Substitutions in an antibody Fv against a Paenibacillus ABM domain-containing protein

The target is an ABM domain-containing protein from Paenibacillus: MYICFVEYKIEDRYLNAYRDFMKEAKGQYSNMNIYEGTDQHGLFVELWQSESGEGAQQIKEERCSEHSSFAAVGEWISGGASKLHAWVFKPF

The starting Fv, with its heavy chain (HC) and light chain (LC) each numbered sequentially, is: VH: EVKLEESGGGLVQPGGSMKLSCVASGINFNLFKMSWVRQSPEKGLEWVAEIGNAYLPTATHYAASVKGRFTISRDDSKSSVYLQMNNLRPEDTGIYYCTTFEPLMSAFSYWGQGTSLTVSS VL: DIVLTQSPASLAVSLGQRATISCRASESVLSKDINYLNWFQQRPGQPPKLLIYAASRLASGVPARFSGSGSGTDFSLNIHPMEEDDTAMYFCQQNNKYPFTFGGGTKLEIK

All structures and binding effects described here come from computation, not measurement.

Here's the takeaway for LC Y36T: predicted binding deteriorates relative to the starting design. The CDR-L1 tyrosine hydrogen-bonds to target S65 and rests against target H67. Threonine keeps no steady contact, probably because it is too short to span the gap.

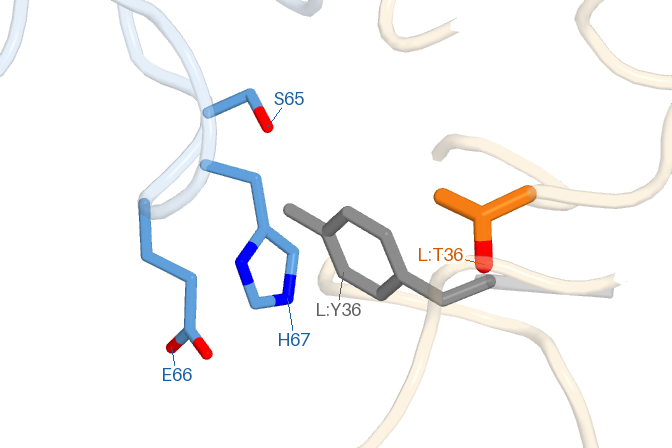
LC Y36T beside target S65, E66 and H67, with the old side chain gray, the new one orange and target residues blue. The close-ups each come from a single predicted structure, whose polar contacts are dashed; the text counts only contacts that most of the models share.

For binding to the target, HC L104I with LC N95P is predicted to be strongly detrimental. The CDR-H3 leucine nestles among target Y29, W48, E62, R63 and F70. Isoleucine loses E62, R63 and the backbone hydrogen bond to Y29, while proline in CDR-L3 gives up a backbone hydrogen bond to target H67. Either could be responsible.

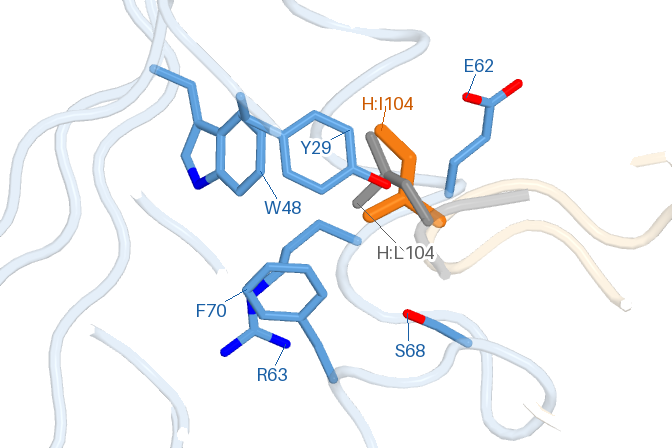
HC L104I with target Y29, W48, E62, R63, S68 and F70.

Let's talk about LC I34L with LC R57E. The pair is expected to hurt binding severely. In the starting design, LC I34 touches target E61, and LC R57 in CDR-L2 forms salt bridges with target E61 and E62. The variant cannot be placed reliably, so its contacts are unknown, though repulsion between glutamates is a plausible cause.

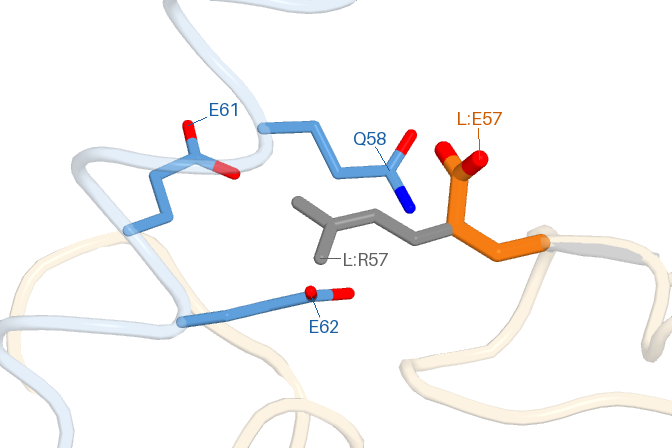
LC R57E, laid onto the earlier design's pose, with target Q58, E61 and E62.

Applied to the running best, HC N28S with LC R57K disfavors predicted binding. Serine in CDR-H1 loses the asparagine's hydrogen bond to the backbone of target E24. Lysine still lies against target Q58 but forms no salt bridges, suggesting that positive charge alone cannot replace arginine's broad guanidinium group.

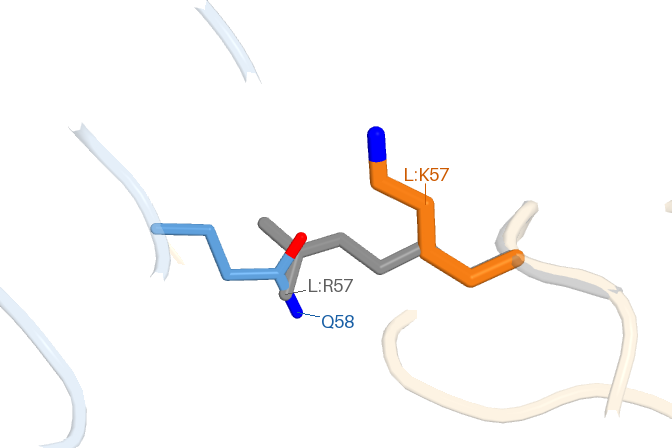
LC R57K near target Q58, with the old binder laid onto the new pose.

If HC P103I were made, binding would be expected to suffer. This CDR-H3 proline shares a backbone-to-backbone hydrogen bond with target S69. Isoleucine trades it for packing against target Y29, S69 and F70, and neighboring HC L104 loses its bond to target Y29 and its contact with R63.

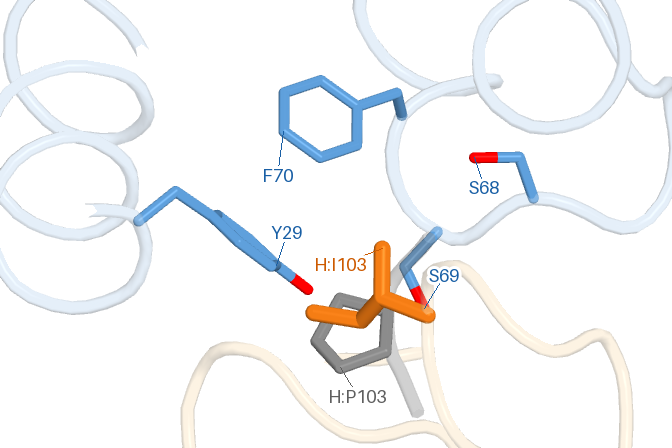
HC P103I with target Y29, S68, S69 and F70.

Relative to the running best, HC P103V is predicted to bind worse. Valine packs much as isoleucine does yet keeps the backbone bond to target S69, so losing that bond cannot explain both results. More likely, proline's ring holds the loop in a shape that these beta-branched residues support poorly.

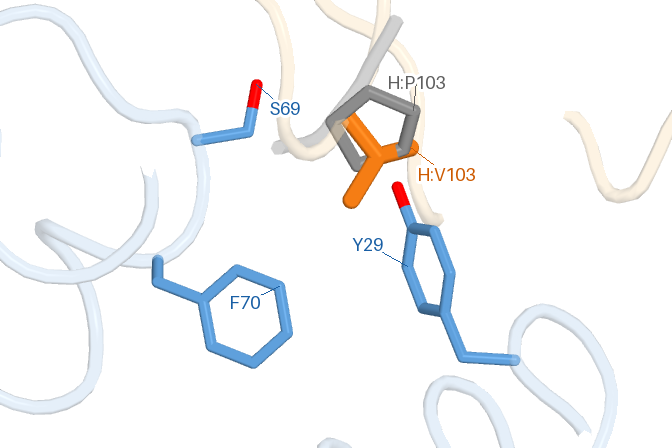
HC P103V with target Y29, S69 and F70.

The takeaway for HC N30Q with LC Y36F is that computed binding deteriorates. Glutamine in CDR-H1 loses the asparagine's hydrogen bond to target E24, and HC Y55 loses its own bond to that glutamate. Phenylalanine retains contact with target H67 but lacks the hydroxyl that bonds to S65. The trial cannot separate these losses.

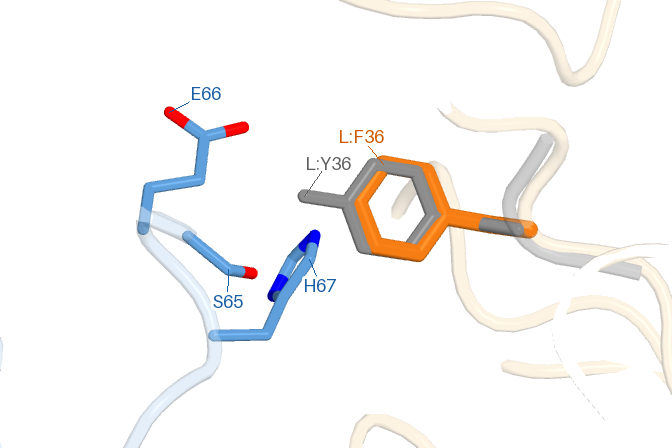
LC Y36F with target S65, E66 and H67.

For predicted binding, LC S31A is roughly neutral. This CDR-L1 serine only grazes target E66, and alanine makes no lasting contact, so the hydroxyl seems to matter little. The starting design remains the running best.

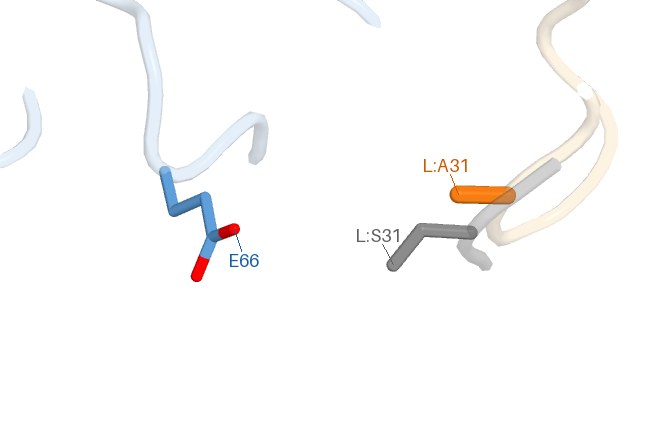
LC S31A near target E66.

Let's talk about HC N30Y. It hurts modelled binding. Tyrosine still leans on target E24 but lacks the asparagine's hydrogen bond. The bonds from HC Y55 to target E24 and from HC N53 to target S69 also disappear, suggesting that the larger ring disturbs its surroundings.

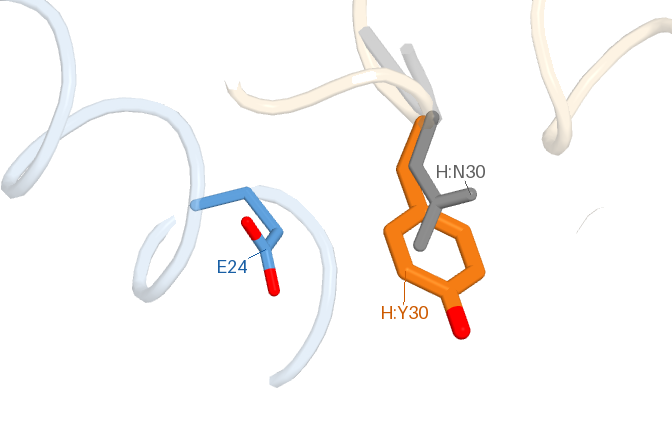
HC N30Y near target E24.

Applied to the running best, HC N53H favors predicted binding. Histidine in CDR-H2 keeps the asparagine's hydrogen bond to the backbone of target S69 and adds packing against target F21 and S69. A polar ring appears to suit this spot because it can bond and cover surface at once. The substitution is carried forward.

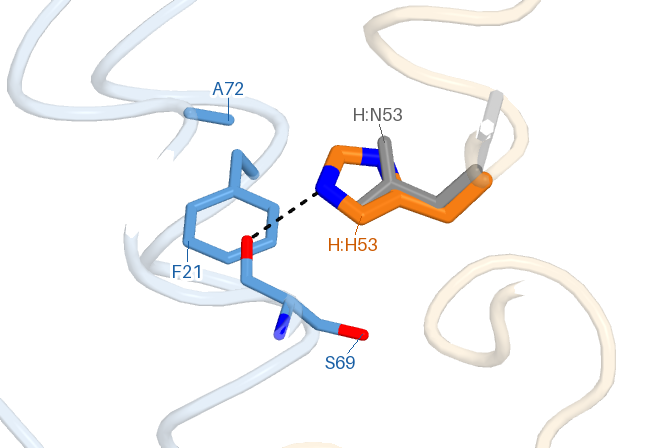
HC N53H with target F21, S69 and A72.

If HC N30Y were made on this new background, predicted binding would again be compromised. Tyrosine now scarcely reaches target E24, and the hydrogen bonds that HC N30 and HC Y55 make to it are lost. The preference for asparagine thus survives the change in CDR-H2.

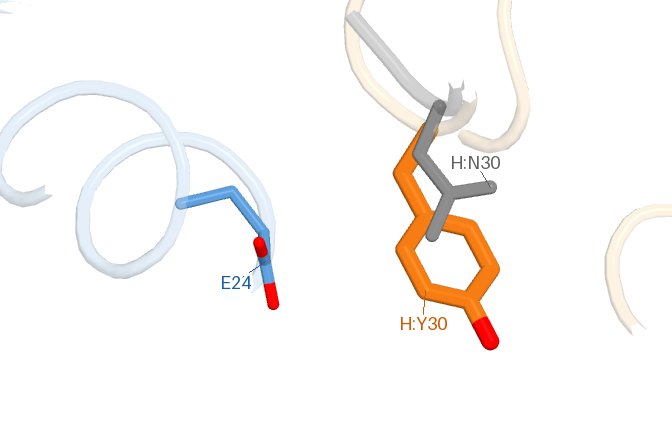
HC N30Y beside target E24.

Relative to the running best, LC I34R with LC Y53N is predicted to bind better. In CDR-L1, arginine replaces isoleucine's contact with target E61 by a salt bridge to E62 and packing on S65. At the framework position, tyrosine's hydrogen bond to target Q58 gives way to asparagine's bond to E62. A cation and a hydrogen-bond donor both plausibly suit this acidic patch. Neither is tested alone, and both are carried forward.

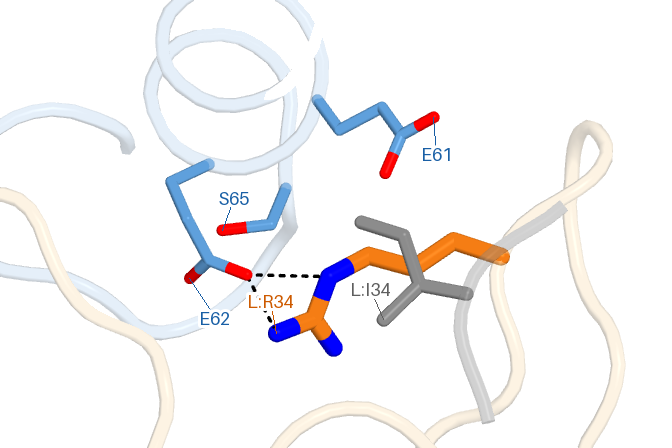
LC I34R with target E61, E62 and S65.

Here's the takeaway for HC H53Q with LC Y36D: predicted binding deteriorates sharply. Glutamine preserves the bond to the backbone of target S69 but loses the ring's packing on F21, S69 and A72. Aspartate gives up the tyrosine's contacts, now with target S65 and E66, and puts negative charge near an acidic stretch. Losing either ring could contribute.

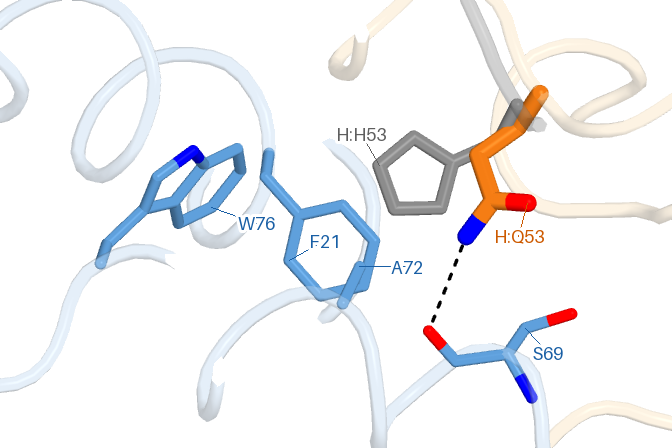
HC H53Q with target F21, S69, A72 and W76.

For binding to the target, HC F101H with HC M105G is computed to be beneficial. In CDR-H3, phenylalanine rests on target H67, which histidine only brushes, and both methionine and glycine make only glancing contacts. Elsewhere, HC S106 now meets target H67 and LC Y36 bonds to target S65, while some other contacts vanish. Glycine may let the loop settle differently, but the contacts do not clearly explain the gain. Both substitutions are carried forward.

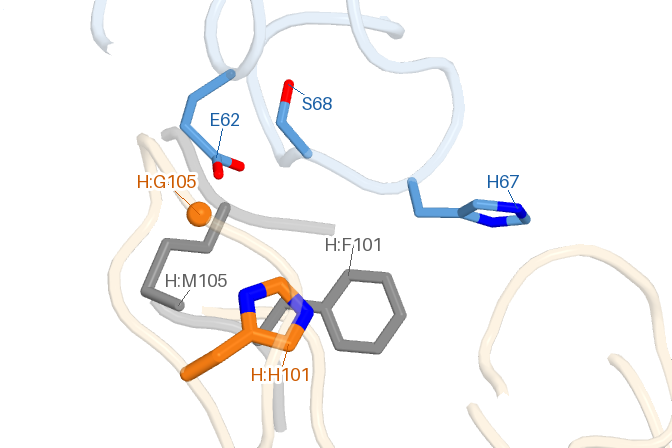
HC F101H and HC M105G with target E62, H67 and S68.

Let's talk about LC D33Y with LC N95H. Together they hurt predicted binding. The CDR-L1 position stays at the fringe of target E61, and the CDR-L3 position keeps its backbone bond to target H67. Apart from HC S106 losing touch with target H67, the contacts offer little explanation.

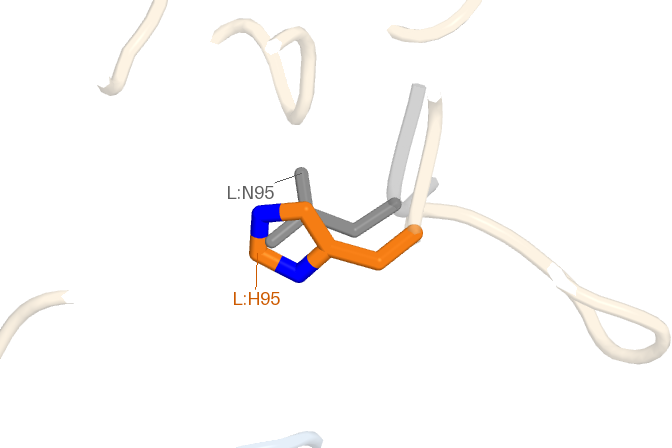
LC N95H, with no target residue close enough to be drawn.

Applied to the running best, HC N30Y with HC L31M disfavors modelled binding. Methionine keeps most of the CDR-H1 leucine's contacts, including target F21, E24 and A25, and exchanges Q28 for F70. Tyrosine again forfeits the hydrogen bond to target E24. Since HC N30Y is unfavorable alone, methionine's own effect remains unknown.

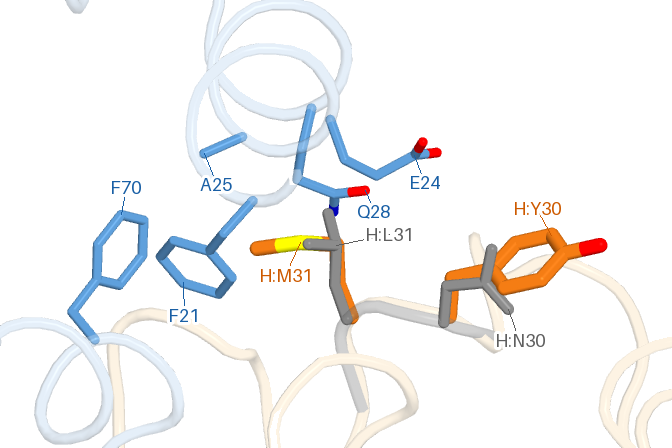
HC L31M and HC N30Y with target F21, E24, A25, Q28 and F70.

If HC Y55N and HC H101S were made, binding would be expected to suffer greatly. The CDR-H2 tyrosine covers target D20, F21 and E24 and hydrogen-bonds to E24, whereas asparagine touches only target F21 and W76. Serine loses just a faint contact with target H67. The tyrosine looks like the larger loss, although no trial isolates it.

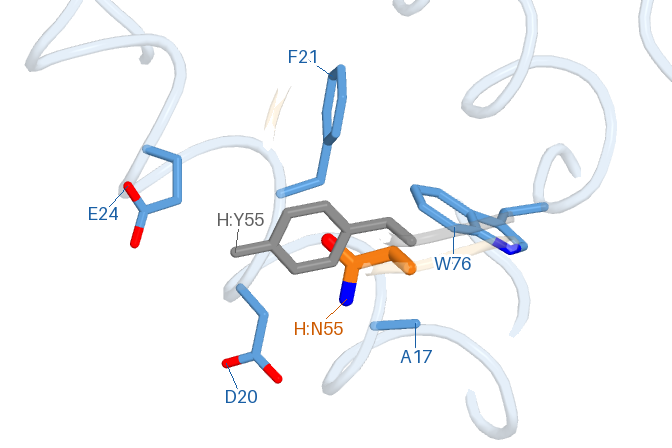
HC Y55N with target A17, D20, F21, E24 and W76.

Relative to the running best, HC N28D with HC L104I is predicted to bind worse. Aspartate replaces a hydrogen bond to target E24 with a like charge beside it. Isoleucine keeps most of leucine's contacts but no longer reaches target I59. Repulsion and a poorer fit may both contribute.

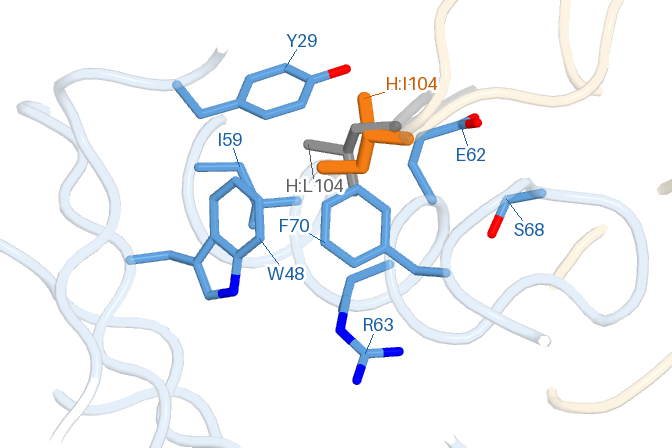
HC L104I with target Y29, W48, I59, E62, R63, S68 and F70.

The overall best design carries HC N53H, HC F101H, HC M105G, LC I34R and LC Y53N. It is predicted to bind far better than the start, with a confidently modelled interface.

Its sequence is: VH: EVKLEESGGGLVQPGGSMKLSCVASGINFNLFKMSWVRQSPEKGLEWVAEIGHAYLPTATHYAASVKGRFTISRDDSKSSVYLQMNNLRPEDTGIYYCTTHEPLGSAFSYWGQGTSLTVSS VL: DIVLTQSPASLAVSLGQRATISCRASESVLSKDRNYLNWFQQRPGQPPKLLINAASRLASGVPARFSGSGSGTDFSLNIHPMEEDDTAMYFCQQNNKYPFTFGGGTKLEIK

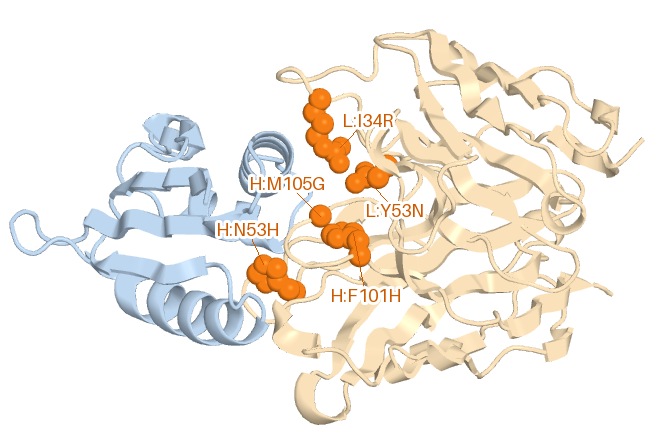
The whole final complex, with the target pale blue, the binder pale orange and the side chains that differ from the start as orange spheres.

Against this target, the predictions favor a CDR-H3 that seats HC L104 among target Y29, W48, I59 and F70, with HC P103 beside it. Around target F21, E24 and S69, they favor neutral amides at HC N28 and HC N30 and rings that can hydrogen-bond at HC H53 and HC Y55, while HC L31 supplies nonpolar packing. The acidic patch at target E61 and E62 is best met by LC R57 and LC R34, the latter tested only alongside LC N53. The target loop from S65 to H67 is held by the ring and hydroxyl of LC Y36 and by the backbone at LC N95 and LC N96, and nearby HC H101 and HC G105 are favored as a pair.

The predictions argue against beta-branched residues at HC 103 and 104, larger side chains at HC 30, and acidic residues facing the target's glutamates. They also discourage removing the rings at HC 53, HC 55 and LC 36. Several of these warnings rest on paired substitutions, and the clearest are those tested singly: HC 30, HC 53, HC 103 and LC 36.